Researcher: The target is dihydrofolate reductase from Tylenchina: MSSKIPMNIIVAVDENFGIGKNNSLPWRLPKEYKHFINLTTTTKNPNKINAVLMGRKCWESIPEKYRPLKNRLNIVMTKTWVTPEFVDENLIFINSLDSLNLILESKPYENLIETIWNIGGKQIYSLGIEHQNLNKIVLTKIDKNFDCDVKFPEINWNEFIEEENGEIVEEKGLCWKAITYIKK

The starting design is a 66-residue minibinder: NRKFLAMKEAVEIIRRLEKILKERFPGYEFPLVHFRHKGSAHIKVGSEDPEIAAKARAILEELLNQ

Where do they meet?

Modeller: The site spans a target loop around Trp81, a strand from Leu91 to Ile94, a helix carrying Leu102 and Ile103, and a loop from Ser106 to Tyr109. The binder faces it with its first helix and two strands. All structures here are computer models, and all binding effects are predicted from them rather than measured.

Researcher: How does changing glutamate 48 to aspartate affect recognition? This binder loop residue lies near the similarly charged target Asp98.

Modeller: Predicted recognition suffers greatly, so the start remains the running best. Asp48 has no lasting target contact, and binder Leu32 stops packing against target Asn95. The side chain is shorter but still negative, and the contacts do not readily explain so large a loss.

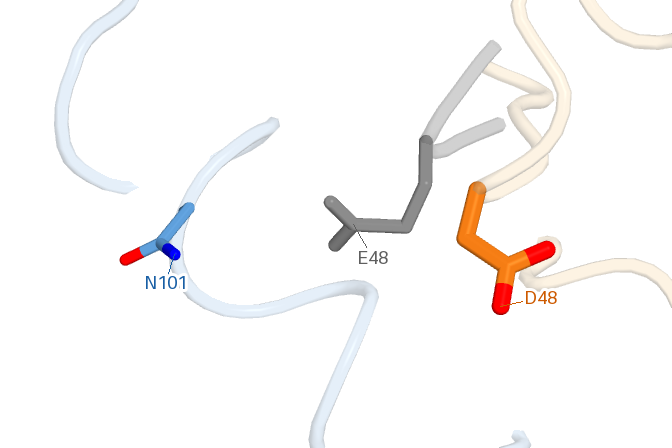
Glutamate 48 to aspartate near target Asn101, with the old side chain gray, the new one orange and the target blue. These views use one predicted model apiece and draw its polar contacts as dashes; a bond that most other predictions lack is treated as absent in the text.

Researcher: How does leucine 32 to glutamate compare with the running best? In the binder's first strand, Leu32 rests against target Trp81 and Asn95, and its backbone hydrogen-bonds to Asn95 and Ser99.

Modeller: Its predicted affinity falls far short. The variant cannot be placed reliably on the target, probably because a charge is costly to bury beside the tryptophan ring.

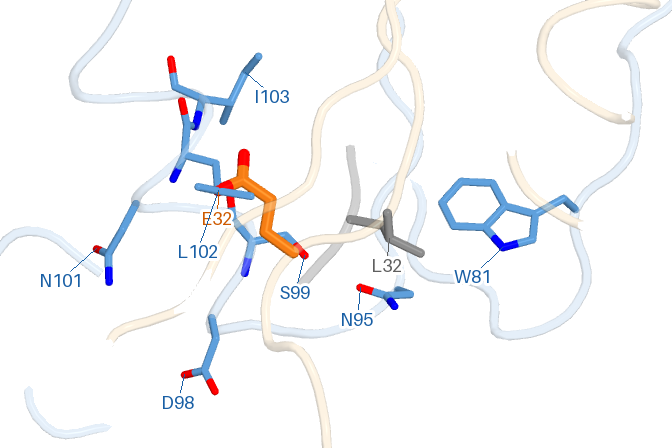
Leucine 32 to glutamate, overlaid on the earlier pose, with target Trp81, Asn95 and Ser99.

Researcher: Does arginine 36 to tyrosine weaken binding? Arg36, in the same binder strand, lies against target Val87.

Modeller: No, binding is predicted to be stronger, and this becomes the running best. Tyr36 still meets Val87, while binder Val11, Arg15 and Lys44 gain packing against target Val82, Trp81 and Leu102, respectively. A ring may suit the nonpolar valine better and help the whole binder settle.

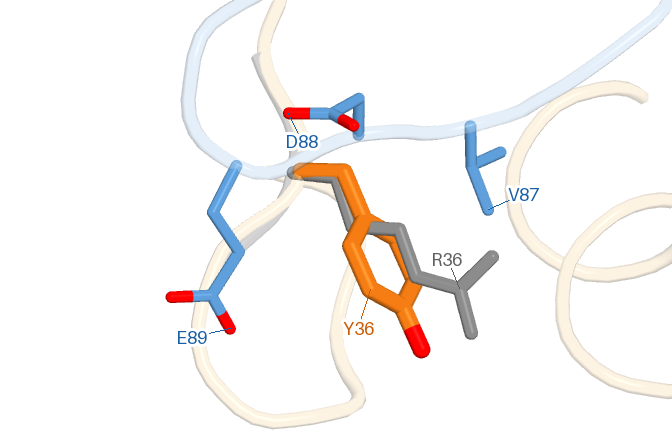
Arginine 36 to tyrosine, with target Val87, Asp88 and Glu89.

Researcher: What does isoleucine 14 to arginine do to recognition? Ile14, in the binder's first helix, touches target Trp81.

Modeller: Modelled recognition suffers badly. Arg14 still reaches Trp81, so the likely problem is the kind of contact: a flexible, charged chain replaces a compact hydrophobic one.

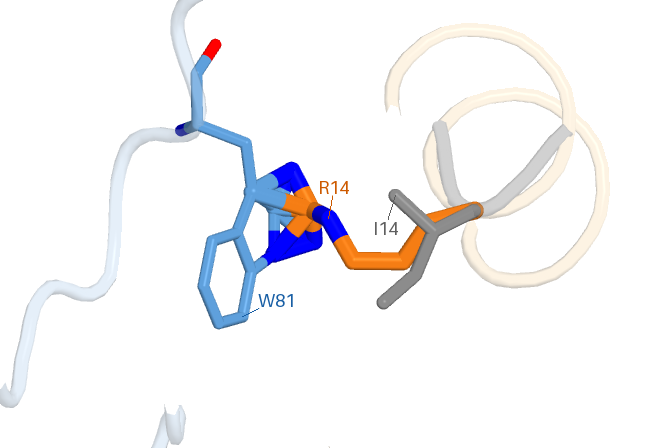
Isoleucine 14 to arginine, with target Trp81.

Researcher: How does a design combining phenylalanine 4 to glutamine, valine 11 to isoleucine and lysine 38 to threonine compare? Binder loop residue Phe4 touches target Thr83, helical Val11 meets target Trp81 and Val82, and the loop backbone at Lys38 hydrogen-bonds to target Glu89.

Modeller: It falls far below the running best in predicted affinity, with no dependable bound arrangement. The larger Ile11 might crowd the target loop, but no single change can be blamed.

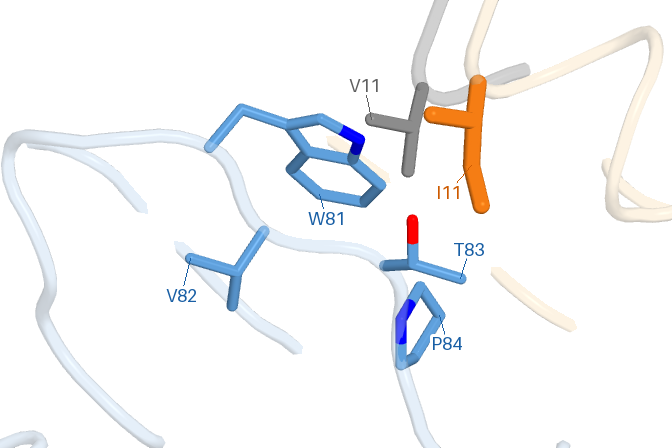
Valine 11 to isoleucine, with target Trp81 through Pro84.

Researcher: Does valine 45 to leucine make a weaker binder? Val45, in the binder's second strand, only grazes target Leu102.

Modeller: Yes, much weaker by prediction, and its placement becomes uncertain. So slight a contact explains little; perhaps the beta-branched valine supports the binder's own strand.

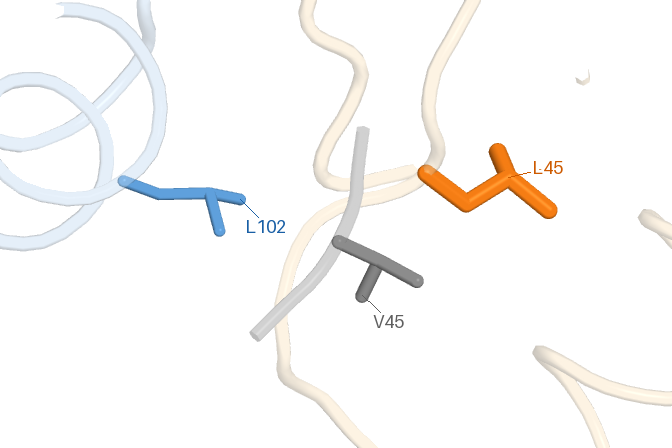
Valine 45 to leucine, with target Leu102.

Researcher: How is recognition affected by phenylalanine 4 to histidine, where the binder touches target Thr83?

Modeller: Predicted recognition improves, and the change joins Tyr36 in the running best. His4 makes no persistent target contact, so the interface offers no clear explanation. A more polar ring may simply be more comfortable in solvent.

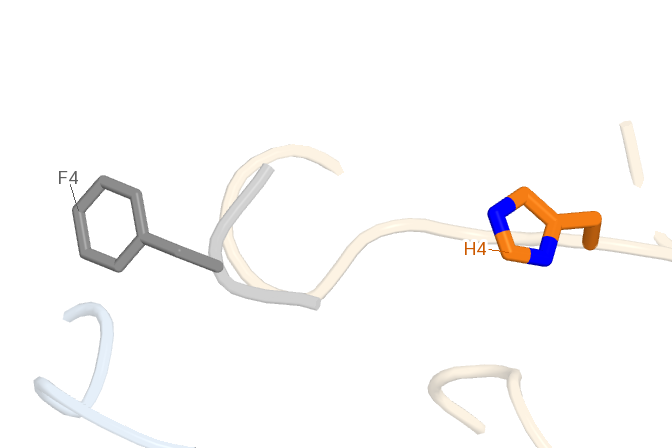
Phenylalanine 4 to histidine, with the old binder overlaid on the new pose and no target residue near enough to draw.

Researcher: Where does phenylalanine 35 to tyrosine stand against the running best? Phe35, in the binder's first strand, nestles among target Ile92, Ile103, Pro108 and Tyr109.

Modeller: It matches it closely in predicted affinity and is not kept. Tyr35 touches the same residues, suggesting that the ring does the work and the hydroxyl adds little.

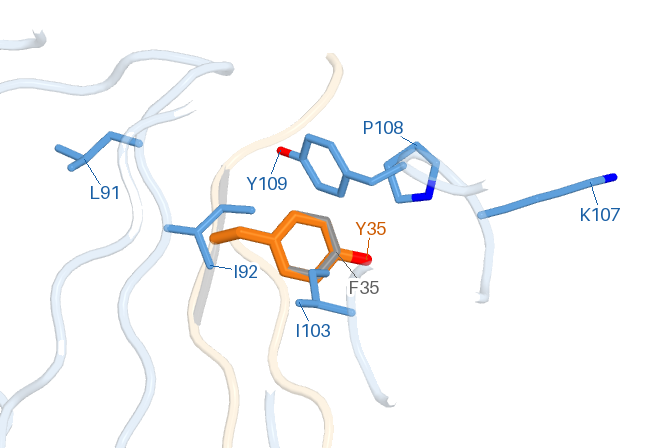
Phenylalanine 35 to tyrosine, with target Ile92, Ile103, Pro108 and Tyr109.

Researcher: Does phenylalanine 35 to isoleucine, in that same patch, weaken binding?

Modeller: Yes, it is predicted to be weaker. Ile35 retains target Ile92 and Tyr109 but loses Ile103 and Pro108. Spanning this hydrophobic patch seems to need a ring's reach.

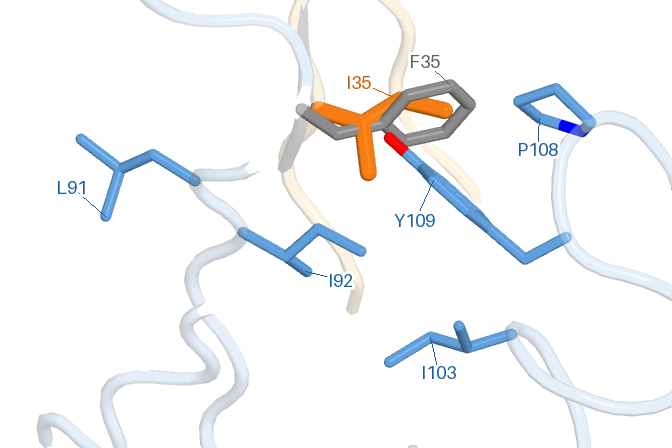
Phenylalanine 35 to isoleucine, with target Ile92, Ile103, Pro108 and Tyr109.

Researcher: What happens to recognition with valine 33 to aspartate? This binder strand residue sits against target Ile94, Ser99, Leu102 and Ile103.

Modeller: Computed recognition suffers severely, and no convincing complex emerges. A carboxylate would probably give up its water for little return among those mostly nonpolar neighbours.

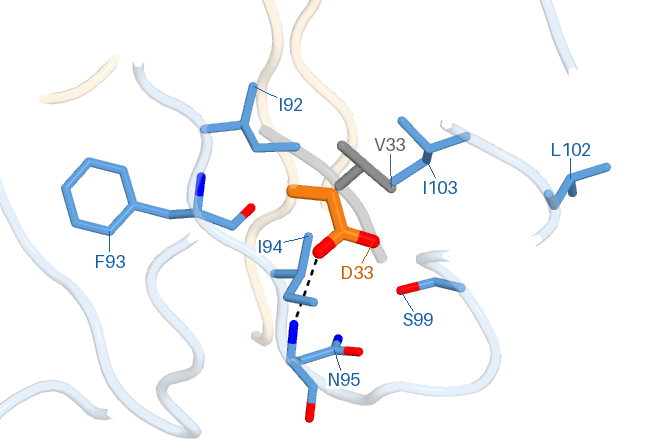
Valine 33 to aspartate, with target Ile94, Ser99, Leu102 and Ile103.

Researcher: How do valine 11 to tyrosine, isoleucine 14 to methionine and tyrosine 36 to tryptophan together compare with the running best? Binder Val11 now touches target Trp81, Val82 and Thr83; the other two meet target Trp81 and Val87, respectively.

Modeller: The design falls far short in expected affinity. The new residues keep those partners, but binder Arg15, Glu18 and His34 lose their packing against target Trp81. Added bulk may disturb the fit around that ring, though the changes cannot be separated.

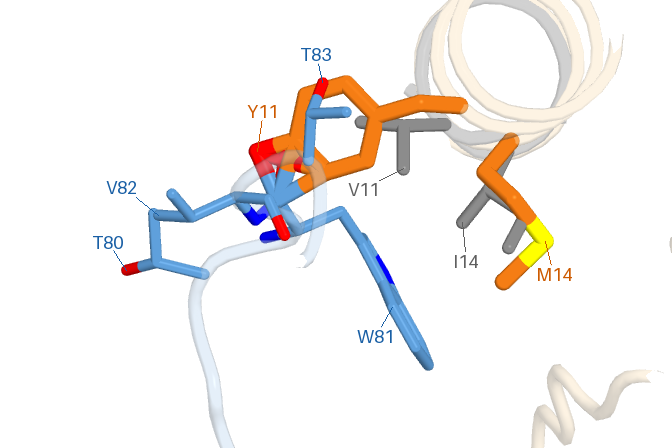
Valine 11 to tyrosine and isoleucine 14 to methionine, with target Thr80 through Thr83.

Researcher: Is binding weaker with lysine 44 to aspartate? From the binder's second strand, Lys44 leans on target Leu102 and hydrogen-bonds to Ser106 and the backbone of Lys107.

Modeller: Yes, far weaker in the prediction, with no trustworthy placement. A short acid is unlikely to replace lysine's hydrogen bonds, on which this particular design may depend.

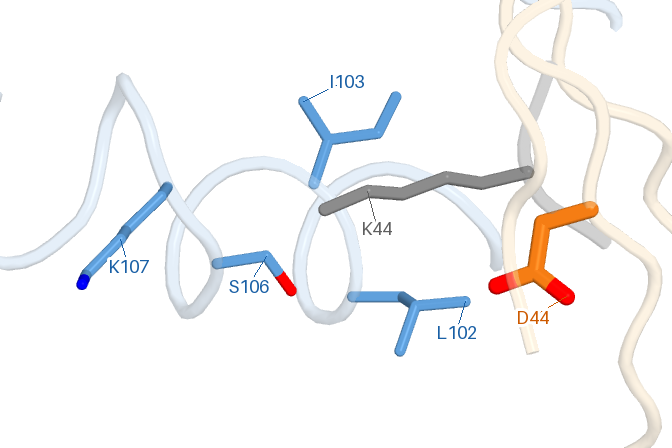
Lysine 44 to aspartate, with target Leu102, Ser106 and Lys107.

Researcher: How does recognition respond to alanine 6 to threonine, histidine 34 to leucine and phenylalanine 35 to tyrosine? Binder Ala6, in a loop, has no regular target partner. Binder His34 touches target Trp81 and pairs backbones with Phe93, while binder Phe35 occupies its hydrophobic patch.

Modeller: Predicted recognition improves, and all three changes enter the running best. Leu34 keeps the histidine's contacts and adds packing against target Phe93. Thr6 still has no regular partner, and Tyr35 retains the patch. Since Tyr35 alone makes little difference, Leu34 is a plausible contributor, but no design isolates it.

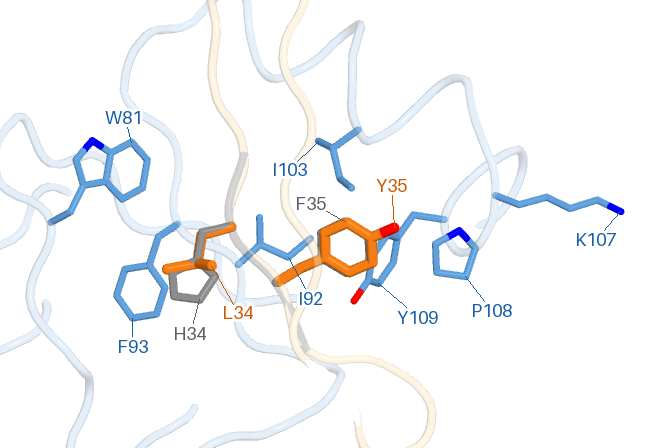
Phenylalanine 35 to tyrosine and histidine 34 to leucine, with target Trp81, Phe93, Ile103 and Tyr109.

Researcher: How does a design with isoleucine 14 to serine, phenylalanine 30 to aspartate and tyrosine 35 to leucine compare? Binder Ile14 meets target Trp81, the binder's loop backbone at Phe30 hydrogen-bonds to target Asn95, and Tyr35 spans the patch.

Modeller: It falls short of the running best in modelled affinity. Ser14 still touches Trp81, and Asp30 hydrogen-bonds to target Ser99 instead. Binder Glu18 and the Glu29 backbone gain hydrogen bonds to target Asn95 and Ser96, respectively. However, Leu35 loses target Ile103 and Pro108, binder Val33 trades target Leu102 for Ile92, and binder Leu32 loses its packing with target Asn95 and its bond to Ser99. The polar gains apparently cannot offset these losses.

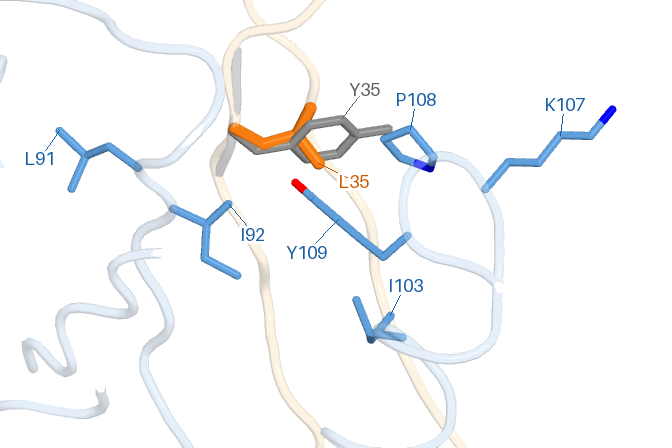
Tyrosine 35 to leucine, with target Ile92, Ile103, Pro108 and Tyr109.

Researcher: Does lysine 44 to aspartate weaken the present running best? Lys44 still contacts target Leu102, Ser106 and Lys107.

Modeller: No, predicted binding is about the same, and lysine stays. Asp44 touches Leu102 but loses the hydrogen bonds. The design carrying Thr6, Leu34 and Tyr35 may be anchored well enough to spare them, so a change's cost can depend on its background.

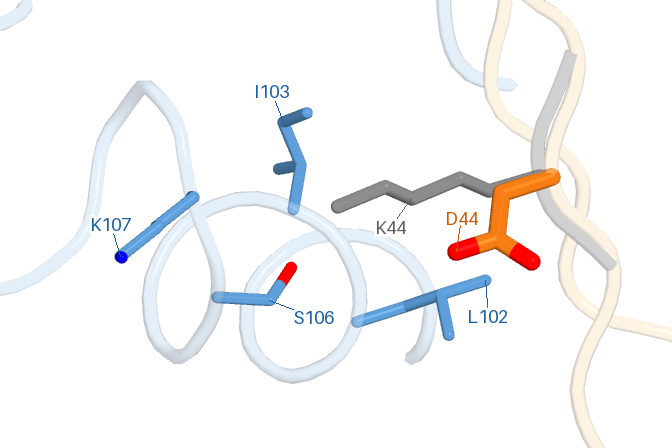
Lysine 44 to aspartate, with target Leu102, Ile103, Ser106 and Lys107.

Researcher: What is the effect on recognition of lysine 8 to glutamate? Lys8, in the binder's first helix, just brushes target Thr83.

Modeller: Predicted recognition looks essentially the same, and the change is not carried forward. Glu8 is equally marginal against Thr83, which probably explains why reversing the charge matters little.

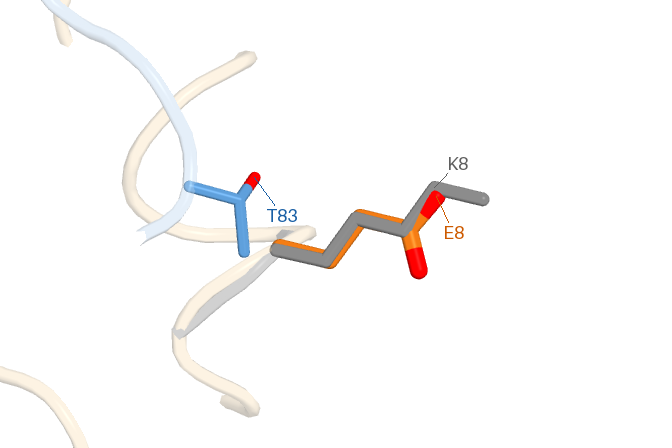
Lysine 8 to glutamate, with target Thr83.

Researcher: How do phenylalanine 30 to tryptophan, leucine 32 to proline and leucine 34 to glutamine fare together? The binder backbone here hydrogen-bonds to target Phe93, Asn95 and Ser99, and both leucines touch target Trp81.

Modeller: Predicted affinity falls far below the running best, and the binding mode is unresolved. Proline lacks a backbone amide hydrogen and could distort the strand, although the other changes may share responsibility.

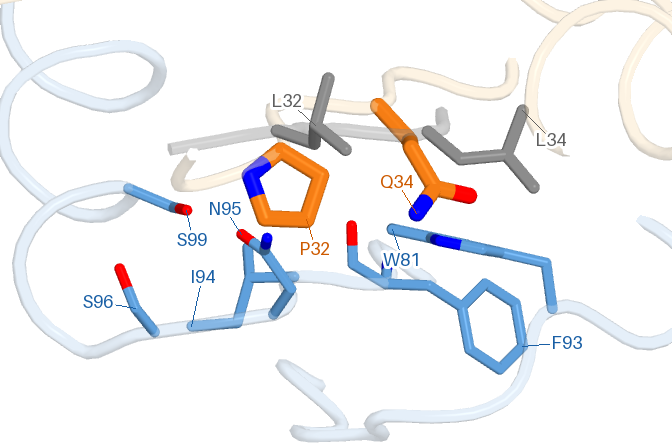
Leucine 32 to proline and leucine 34 to glutamine, overlaid on the earlier pose, with target Trp81, Phe93 and Asn95.

Researcher: Does combining leucine 32 to glutamine, valine 33 to tyrosine and lysine 44 to leucine weaken binding? Binder Leu32 touches target Trp81 and Asn95, Val33 meets target Ile94, Leu102 and Ile103, and Lys44 reaches target Leu102, Ser106 and Lys107.

Modeller: Yes, binding is expected to be weaker. Gln32 adds hydrogen bonds to target Trp81 and Asn95, and Tyr33 reaches target Ile92 and bonds to Ser106 and the Leu102 backbone. Yet Leu44 only skims Ser106, and binder Leu34 and Tyr35 lose packing against target Phe93 and Ile103, respectively. The new contacts may come at the expense of their neighbours' fit.

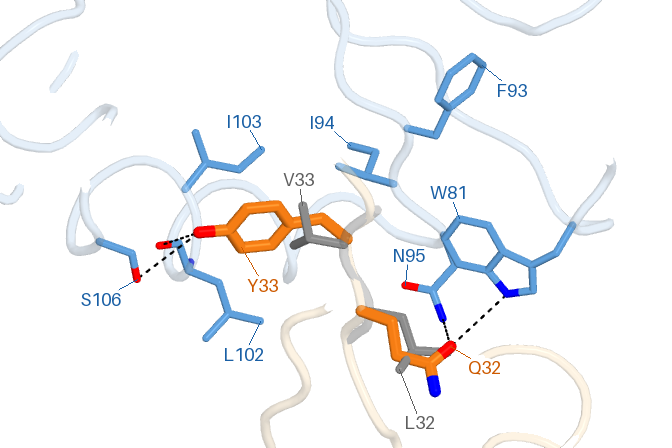
Valine 33 to tyrosine and leucine 32 to glutamine, with target Trp81, Asn95, Leu102 and Ser106.

Researcher: Which design is best overall?

Modeller: The one carrying His4, Thr6, Leu34, Tyr35 and Tyr36. It is predicted to bind far better than the start, with a confidently modelled interface: NRKHLTMKEAVEIIRRLEKILKERFPGYEFPLVLYYHKGSAHIKVGSEDPEIAAKARAILEELLNQ

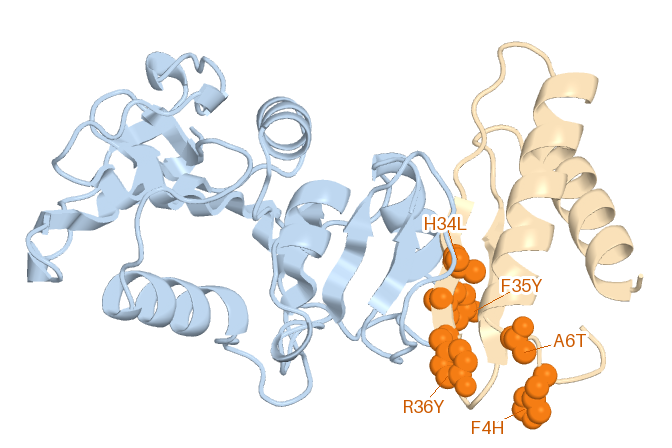
The final complex, with the target pale blue, the binder pale orange and side chains that differ from the start as orange spheres.

Researcher: What does this target want from a binder?

Modeller: The predictions favor a binder strand that hydrogen-bonds along target Phe93 and Asn95 and presents largely nonpolar side chains. That means Leu32 and Leu34 beside target Trp81, compact Val33 against the target helix, phenylalanine or tyrosine at 35 reaching target Ile103 and Pro108, and Tyr36 over target Val87. On the binder's helix, they favor modest hydrophobic residues at 11 and 14 around target Trp81, with binder Arg15 and Glu18 supplying hydrogen bonds.

They also favor binder His4, Val45 and Glu48, for reasons the contacts leave unclear. Lysine is the safer choice at 44, and position 8 tolerates either charge. They disfavor acids at 32 or 33, arginine at 14, losing the ring at 35, and combinations that add bulk around target Trp81 or gain hydrogen bonds while sacrificing hydrophobic packing.